The nanobody covers a mixed surface of a bacterial helix-turn-helix domain-containing protein: a loop near the start of the chain, neighbouring strands, and one face of a helix.

Target sequence: MAHQETGAERLLTEAEVADRLSVKRQTLQAWRARGHGPGFIKVGAAVRYSSAAVAAWLATRTVTPRVGRGGVAL

Starting nanobody, numbered sequentially rather than by an antibody scheme: QVQLVESGGGLVQAGGSLRLSCAASGFTFSTSDFHWYRQAPGKEREWVAAIFAAGGQTHYADSVKGRFTISRDNAKNTVYLQMNSLKPEDTAVYYCNVLVIISEEYYRSYWGQGTQVTVSS

Computed backbone of the complex, before any changes:
Amino acid sequence: MAHQETGAERLLTEAEVADRLSVKRQTLQAWRARGHGPGFIKVGAAVRYSSAAVAAWLATRTVTPRVGRGGVAL
Amino acid sequence: QVQLVESGGGLVQAGGSLRLSCAASGFTFSTSDFHWYRQAPGKEREWVAAIFAAGGQTHYADSVKGRFTISRDNAKNTVYLQMNSLKPEDTAVYYCNVLVIISEEYYRSYWGQGTQVTVSS
């Protein structure tokens, strides 16, 4: 029998990412047009995001003081 | 069957360079997002870099920005991590990770076996 655990992870919609980041959907749209913001996936006409893509982008938004290691501000 | 095979690791002196490869098969390469992670002994796995299919964006952890470059070659179904100006703190097992889209609502994440990078001072 096939493995019972699927291992599948849910893609986030634009609305879900906007809510998670506390920005408007229009902000995400503008970021995509400029090559900014979280990485995204096109599935047909739909725009989707993985949790990994959002996390990776947030990691680049860390302002690191000159006292130690680089870090992730979340 | 999804397969990811990392190679290119090894022993290198501080300041040196290595290029890691992640050869991929068993899924549509050109539409998949790839990440590199690394794990040093006794530490949690750390995200290093990402390359996205849409828009060709790349992102880097602050600790490697300016020194590491992630790239992809769709013709060879291979993702690369060019590592320059290596430091002892870059010593780790490096893992290739792919996100394979299975529907508008779900993806699956797959990992390679890892390749050891050791940077001596």

All structures and binding changes described here are computed predictions, not measurements. Each candidate is compared with the parent sequence, the best design up to that point.

## Candidate 1: position 109

S109T in CDR3 makes predicted binding stronger. Serine only grazes target E9, whereas threonine also brushes Q4, E5 and T6. Its extra methyl group may help it settle against this loop, though the contacts remain light. T109 is carried forward.

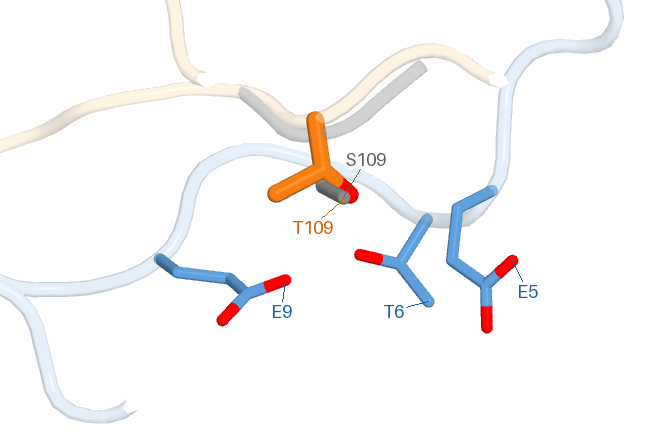
S109T beside target E5, T6 and E9, with the old side chain gray, the new one orange and target residues blue. In every panel, a dashed line is a polar contact in that particular model; only those that persist from model to model count as bonds in the text.

## Candidate 2: positions 99 and 102

With L99T and I102Y in CDR3, predicted binding is far weaker. In the parent, L99 lightly meets target S50 and A52, and I102 grazes target A8. The candidate cannot be placed reliably on the target, so contacts offer no explanation and neither replacement can be singled out.

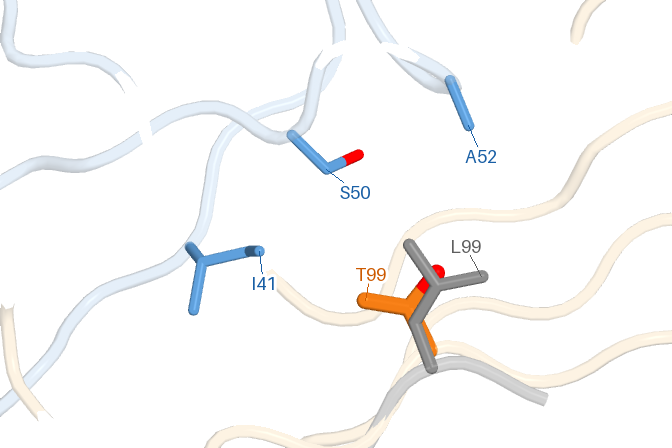
L99T with target I41, S50 and A52.

## Candidate 3: position 101

I101P in CDR3 leaves predicted binding about the same. Isoleucine lies against target L11 and I41, while the compact proline reaches only I41. Binder Q57 loses its backbone hydrogen bonds to target G35 and H36, but binder E104 and Q113 gain contacts that may compensate. The parent stays.

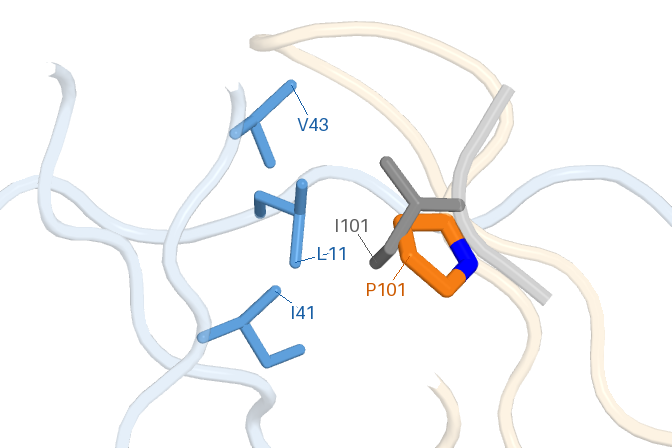
I101P with target L11, I41 and V43.

## Candidate 4: position 106

Predicted binding hardly changes with Y106I in CDR3. Tyrosine spreads across target A8, E9 and R10, and isoleucine keeps only A8. The ring's wider coverage therefore seems dispensable, although removing it brings no gain.

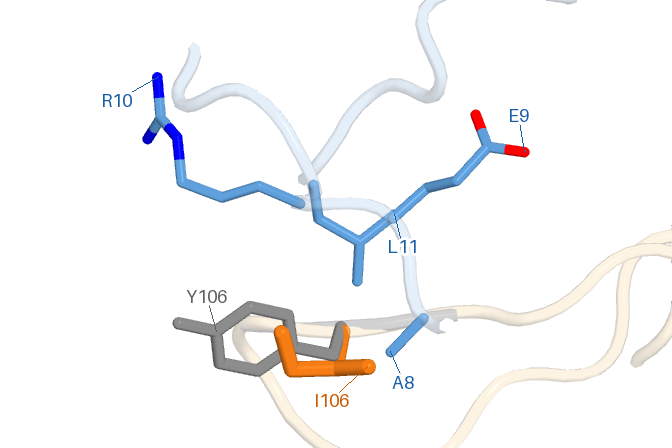
Y106I with target A8, E9, R10 and L11.

## Candidate 5: position 33

D33E in CDR1 gives far stronger predicted binding. Aspartate only skims target I41, but glutamate forms a hydrogen bond to target S50. The charge is unchanged, so the likely advantage is reach: another methylene brings the carboxylate to the serine. Binder T109 also gains a hydrogen bond to target E9. E33 joins the parent sequence.

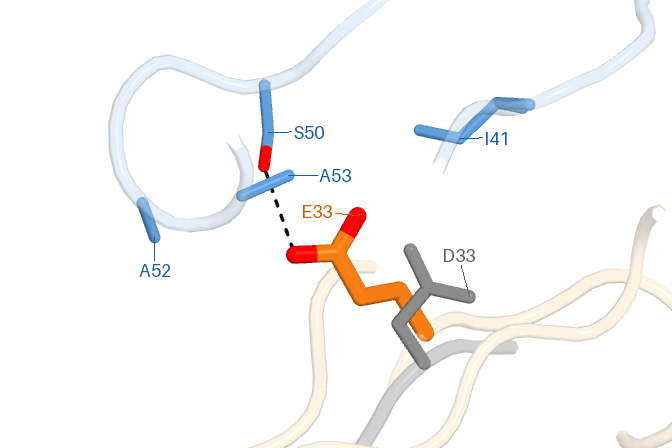
D33E with target I41, S50, A52 and A53.

## Candidate 6: position 106

Y106W has no clear effect on predicted binding. Tryptophan covers the same target residues as tyrosine, A8, E9 and R10, so the larger ring finds no new partner. The parent keeps Y106.

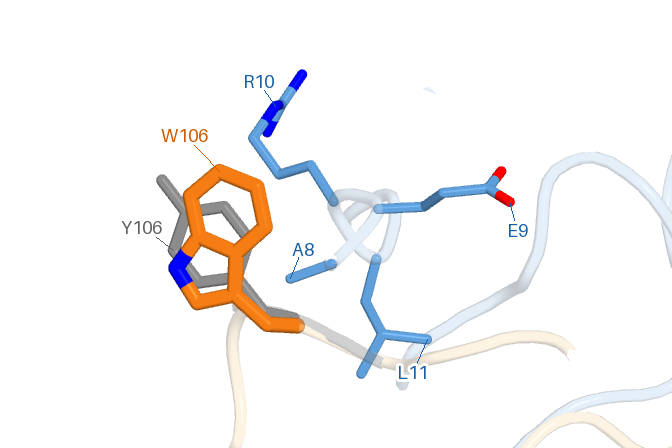
Y106W with target A8, E9, R10 and L11.

## Candidate 7: position 102

Predicted binding is weaker with I102P in CDR3. The faint contact with target A8 disappears, as does the hydrogen bond from binder T109 to target E9. Since isoleucine touches so little, the cost may come from proline constraining the loop's backbone. I102 stays.

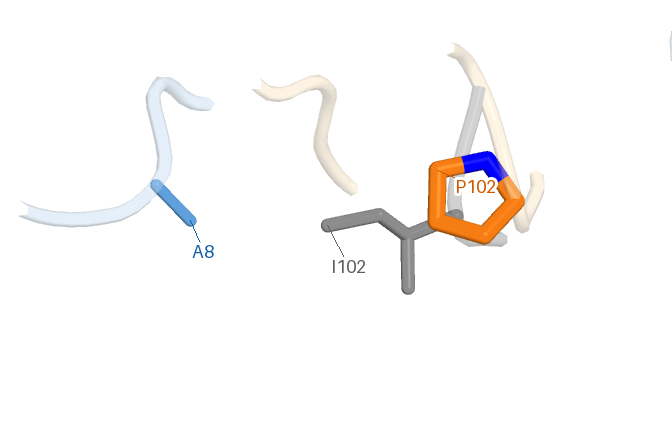
I102P with target A8.

## Candidate 8: positions 33 and 53

E33Q in CDR1 and A53G in CDR2 together make predicted binding far weaker. Glutamine retains the hydrogen bond to target S50, and binder position 53 has no lasting target contact in either form. Binder A54, however, leaves target F40. Loss of charge or a more flexible CDR2 could be responsible, and this pair cannot distinguish them.

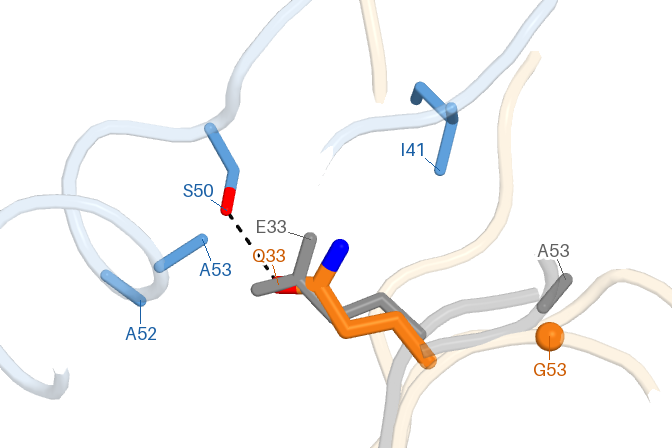
E33Q and A53G with target I41, S50, A52 and A53.

## Candidate 9: position 52

F52I in CDR2 results in far weaker predicted binding. Phenylalanine rests against target G39 and A53. Isoleucine keeps both and adds F40, but binder H59 loses its hydrogen bond to the backbone of target G37. A flat ring may fit the surface at a glycine better than a branched chain does, even with fewer partners.

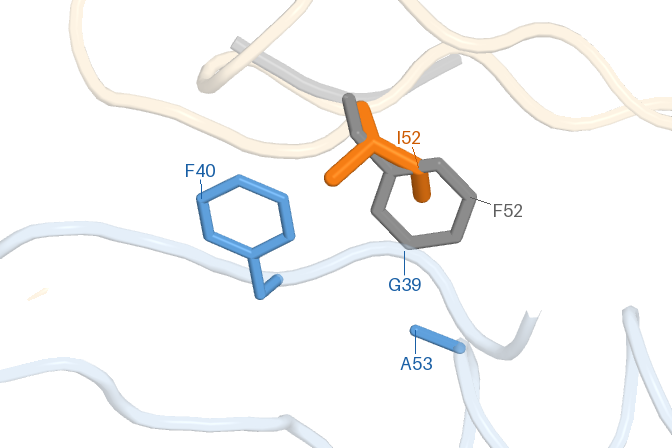
F52I with target G39, F40 and A53.

## Candidate 10: positions 101 and 103

The CDR3 replacements I101L and S103D leave predicted binding essentially level. Leucine retains target L11 and I41, and aspartate still brushes L11, but both lose V43. Binder E104 gives up a backbone hydrogen bond with target R48, while binder Y107 gains one to target S51, perhaps an even trade. Neither replacement is kept.

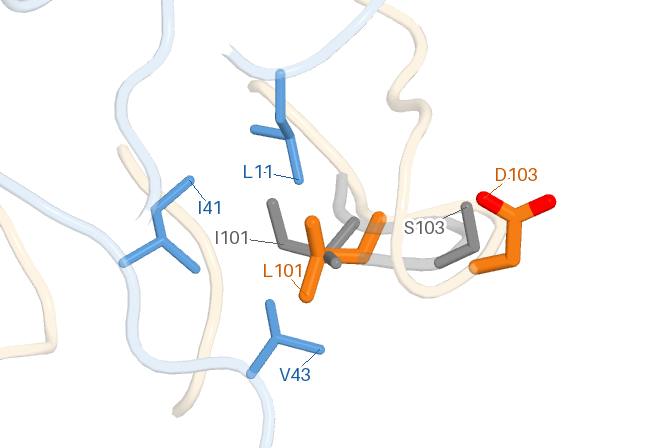
I101L and S103D with target L11, I41 and V43.

## Candidate 11: position 54

A54S in CDR2 makes little difference to predicted binding. Both small side chains sit against target F40, and the added hydroxyl finds no hydrogen-bond partner on the target. The parent is unchanged.

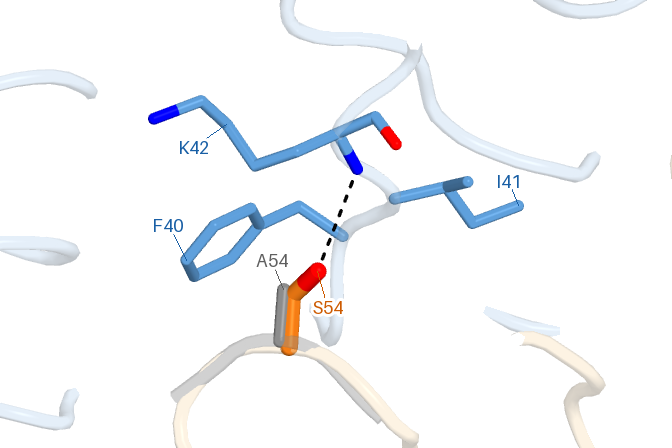
A54S with target F40, I41 and K42.

## Candidate 12: positions 54 and 106

Combining A54P with Y106W makes predicted binding stronger. Proline keeps the contact with target F40, and tryptophan those with A8, E9 and R10. Y106W alone was neutral on this same parent, which points to proline, alone or in combination. Its ring may stiffen CDR2 while offering a nonpolar face to F40. Both replacements are carried forward.

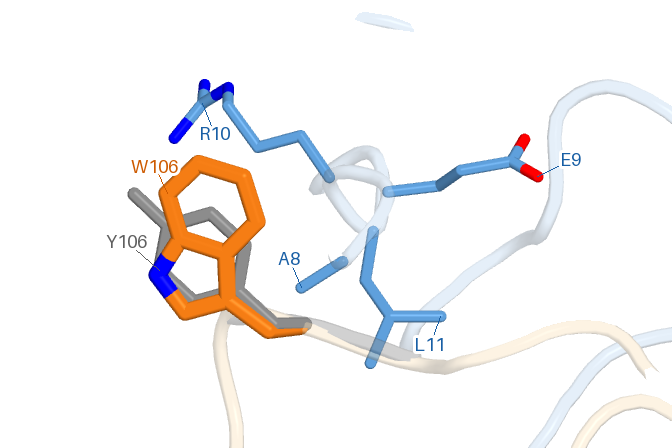
Y106W with target A8, E9, R10 and L11.

## Candidate 13: positions 52 and 110

F52W in CDR2 with Y110F in CDR3 yields weaker predicted binding. Tryptophan adds target F40 to G39 and A53, while binder P54 loses F40, suggesting that the larger ring crowds its neighbour. Position 110 meets target Q4 with or without its hydroxyl. Neither replacement is tested alone, so the cause remains uncertain.

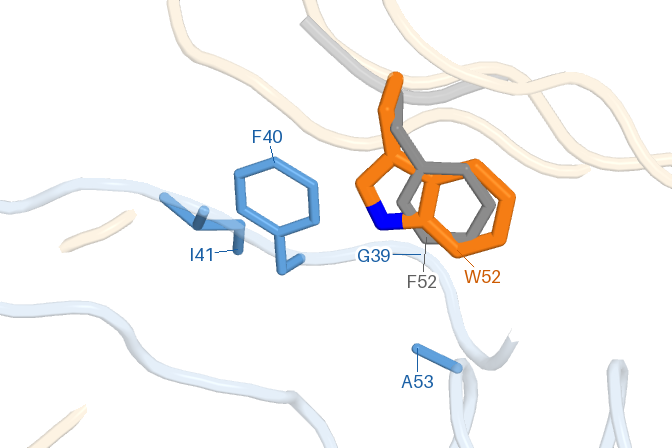
F52W with target G39, F40, I41 and A53.

## Candidate 14: positions 52 and 99

Predicted binding becomes far weaker with F52H and L99R. Histidine still meets target G39 and A53, and arginine, like leucine, grazes target S50 and A52. These similar contacts do not explain the drop. A more polar ring, a bulky positive side chain without an acidic target partner, or both may be costly.

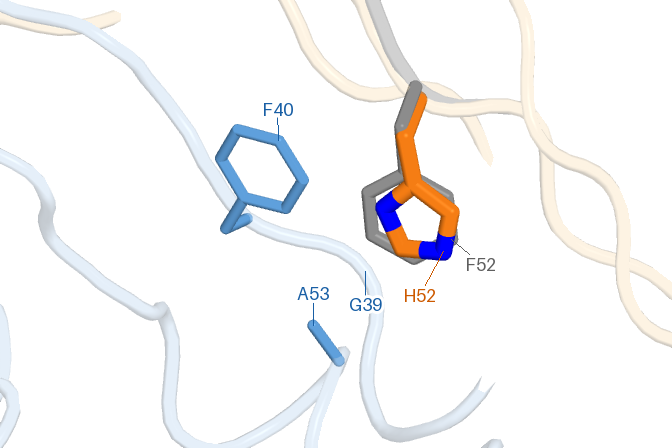
F52H with target G39, F40 and A53.

## Candidate 15: position 99

L99V leaves predicted binding much as it was. Valine sits more firmly against target S50 but no longer reaches A52. Binder Y107 gains a hydrogen bond to target S51, while binder T109 and W111 lose theirs to target E5. With no net benefit, the parent stands.

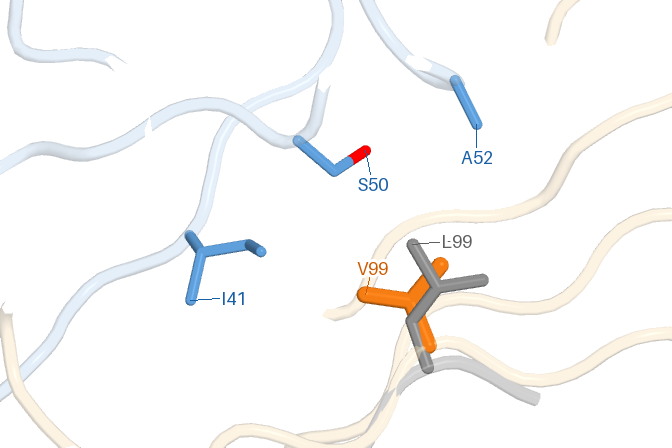
L99V with target I41, S50 and A52.

## Candidate 16: positions 99 and 101

L99Q together with I101P produces stronger predicted binding. Glutamine turns a light touch on target A52 into close contact, and proline keeps target I41 while giving up L11 and V43. Binder E33 now lies against I41 and bonds to the backbone of target A53, and binder Y107 bonds to that of target S51. The pair may let these neighbours settle closer. I101P was neutral on an earlier parent, but L99Q is untested alone, so the credit goes to the pair, and both are kept.

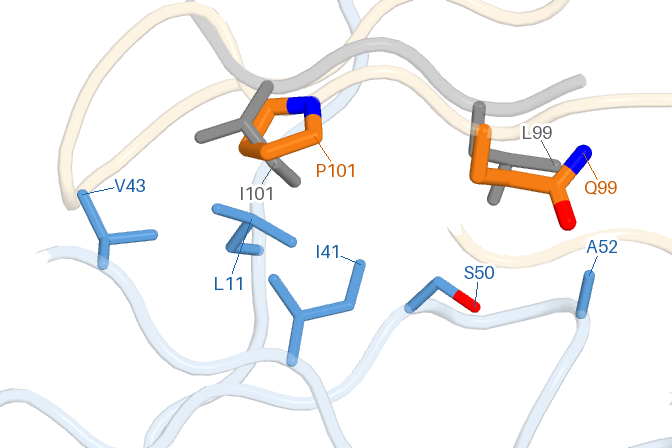
I101P and L99Q with target L11, I41, V43, S50 and A52.

## Candidate 17: position 107

With Y107E in CDR3, predicted binding is far weaker. Tyrosine lies against target E9, R10, L11 and S50, and forms hydrogen bonds to E9 and the backbone of S51. Glutamate preserves the backbone pairing with E9 but loses the other hydrogen bonds and the R10 contact. It also brings a negative charge close to E9, so repulsion probably compounds the loss of the ring.

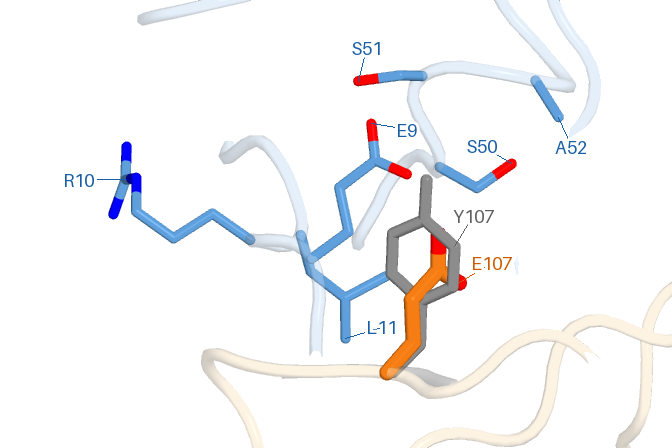
Y107E with target E9, R10, L11, S50, S51 and A52.

## Candidate 18: position 106

The reversion W106Y leaves predicted binding about the same. Either ring covers target A8, E9 and R10, supporting the view that proline drove the gain in candidate 12. The parent retains W106.

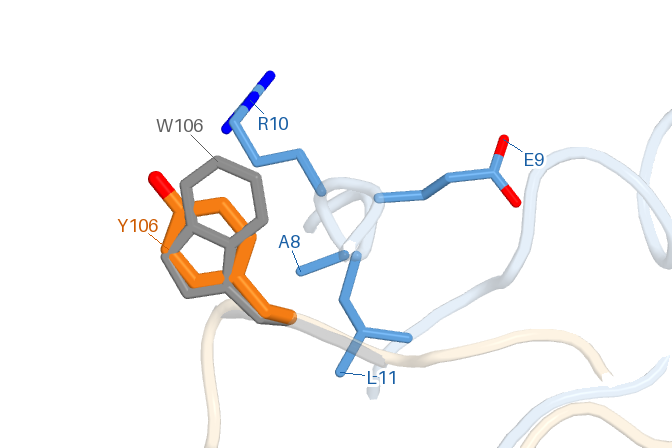
W106Y with target A8, E9, R10 and L11.

## Candidate 19: position 105

E105D in CDR3 brings no appreciable change in predicted binding. The backbone hydrogen bond with target L11 persists, and aspartate adds a salt bridge to target R48. That arginine already pairs with binder E104 in the parent, so another acid may add little. E105 stays.

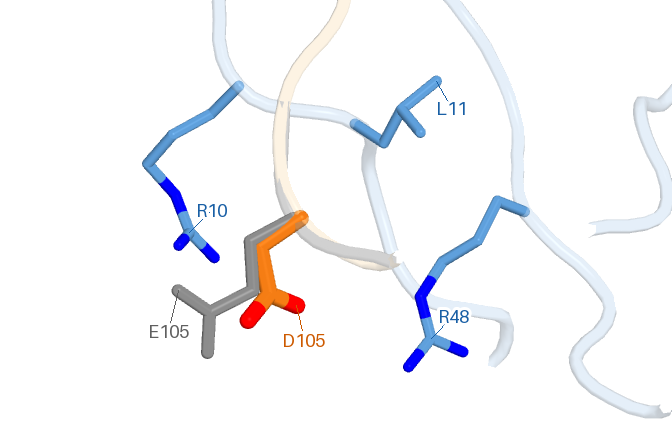
E105D with target R10, L11 and R48.

## The resulting design

Candidate 16 is the best overall, carrying D33E, A54P, L99Q, I101P, Y106W and S109T. Its predicted binding is far stronger than that of the starting nanobody, and its interface is modelled with confidence.

Final sequence: QVQLVESGGGLVQAGGSLRLSCAASGFTFSTSEFHWYRQAPGKEREWVAAIFAPGGQTHYADSVKGRFTISRDNAKNTVYLQMNSLKPEDTAVYYCNVQVPISEEWYRTYWGQGTQVTVSS

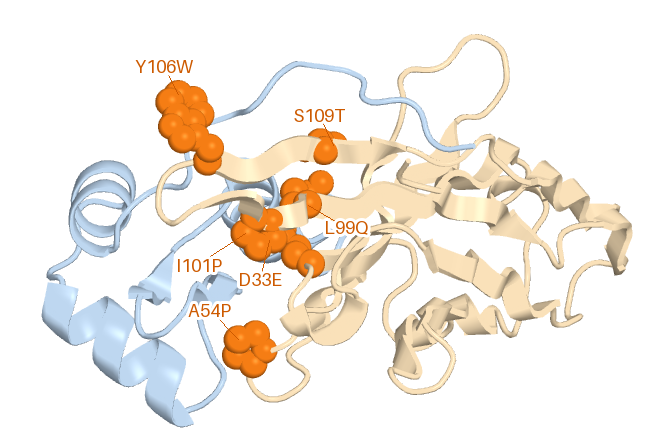
The final complex, with the target pale blue, the binder pale orange and side chains that differ from the start as orange spheres.

## What the target asks of a binder

The predictions favor glutamate at binder position 33, long enough to reach target S50, and phenylalanine at 52, against target G39 and A53. Proline at 54 suits target F40. In CDR3, they favor tyrosine at 107, where ring contacts and hydrogen bonds span target E9 to L11, S50 and S51, along with threonine at 109 and the pairing of Q99 with P101. Binder W47 on the target helix and E104 at target R48 also support the modelled interface, but are never varied.

Position 106 accepts tyrosine, tryptophan or isoleucine, and 105 accepts either acid. The predictions argue against an acid at 107, proline at 102 and isoleucine at 52. Other rings at 52, glutamine at 33, and threonine or arginine at 99 also warrant caution, though each fares poorly only alongside another replacement.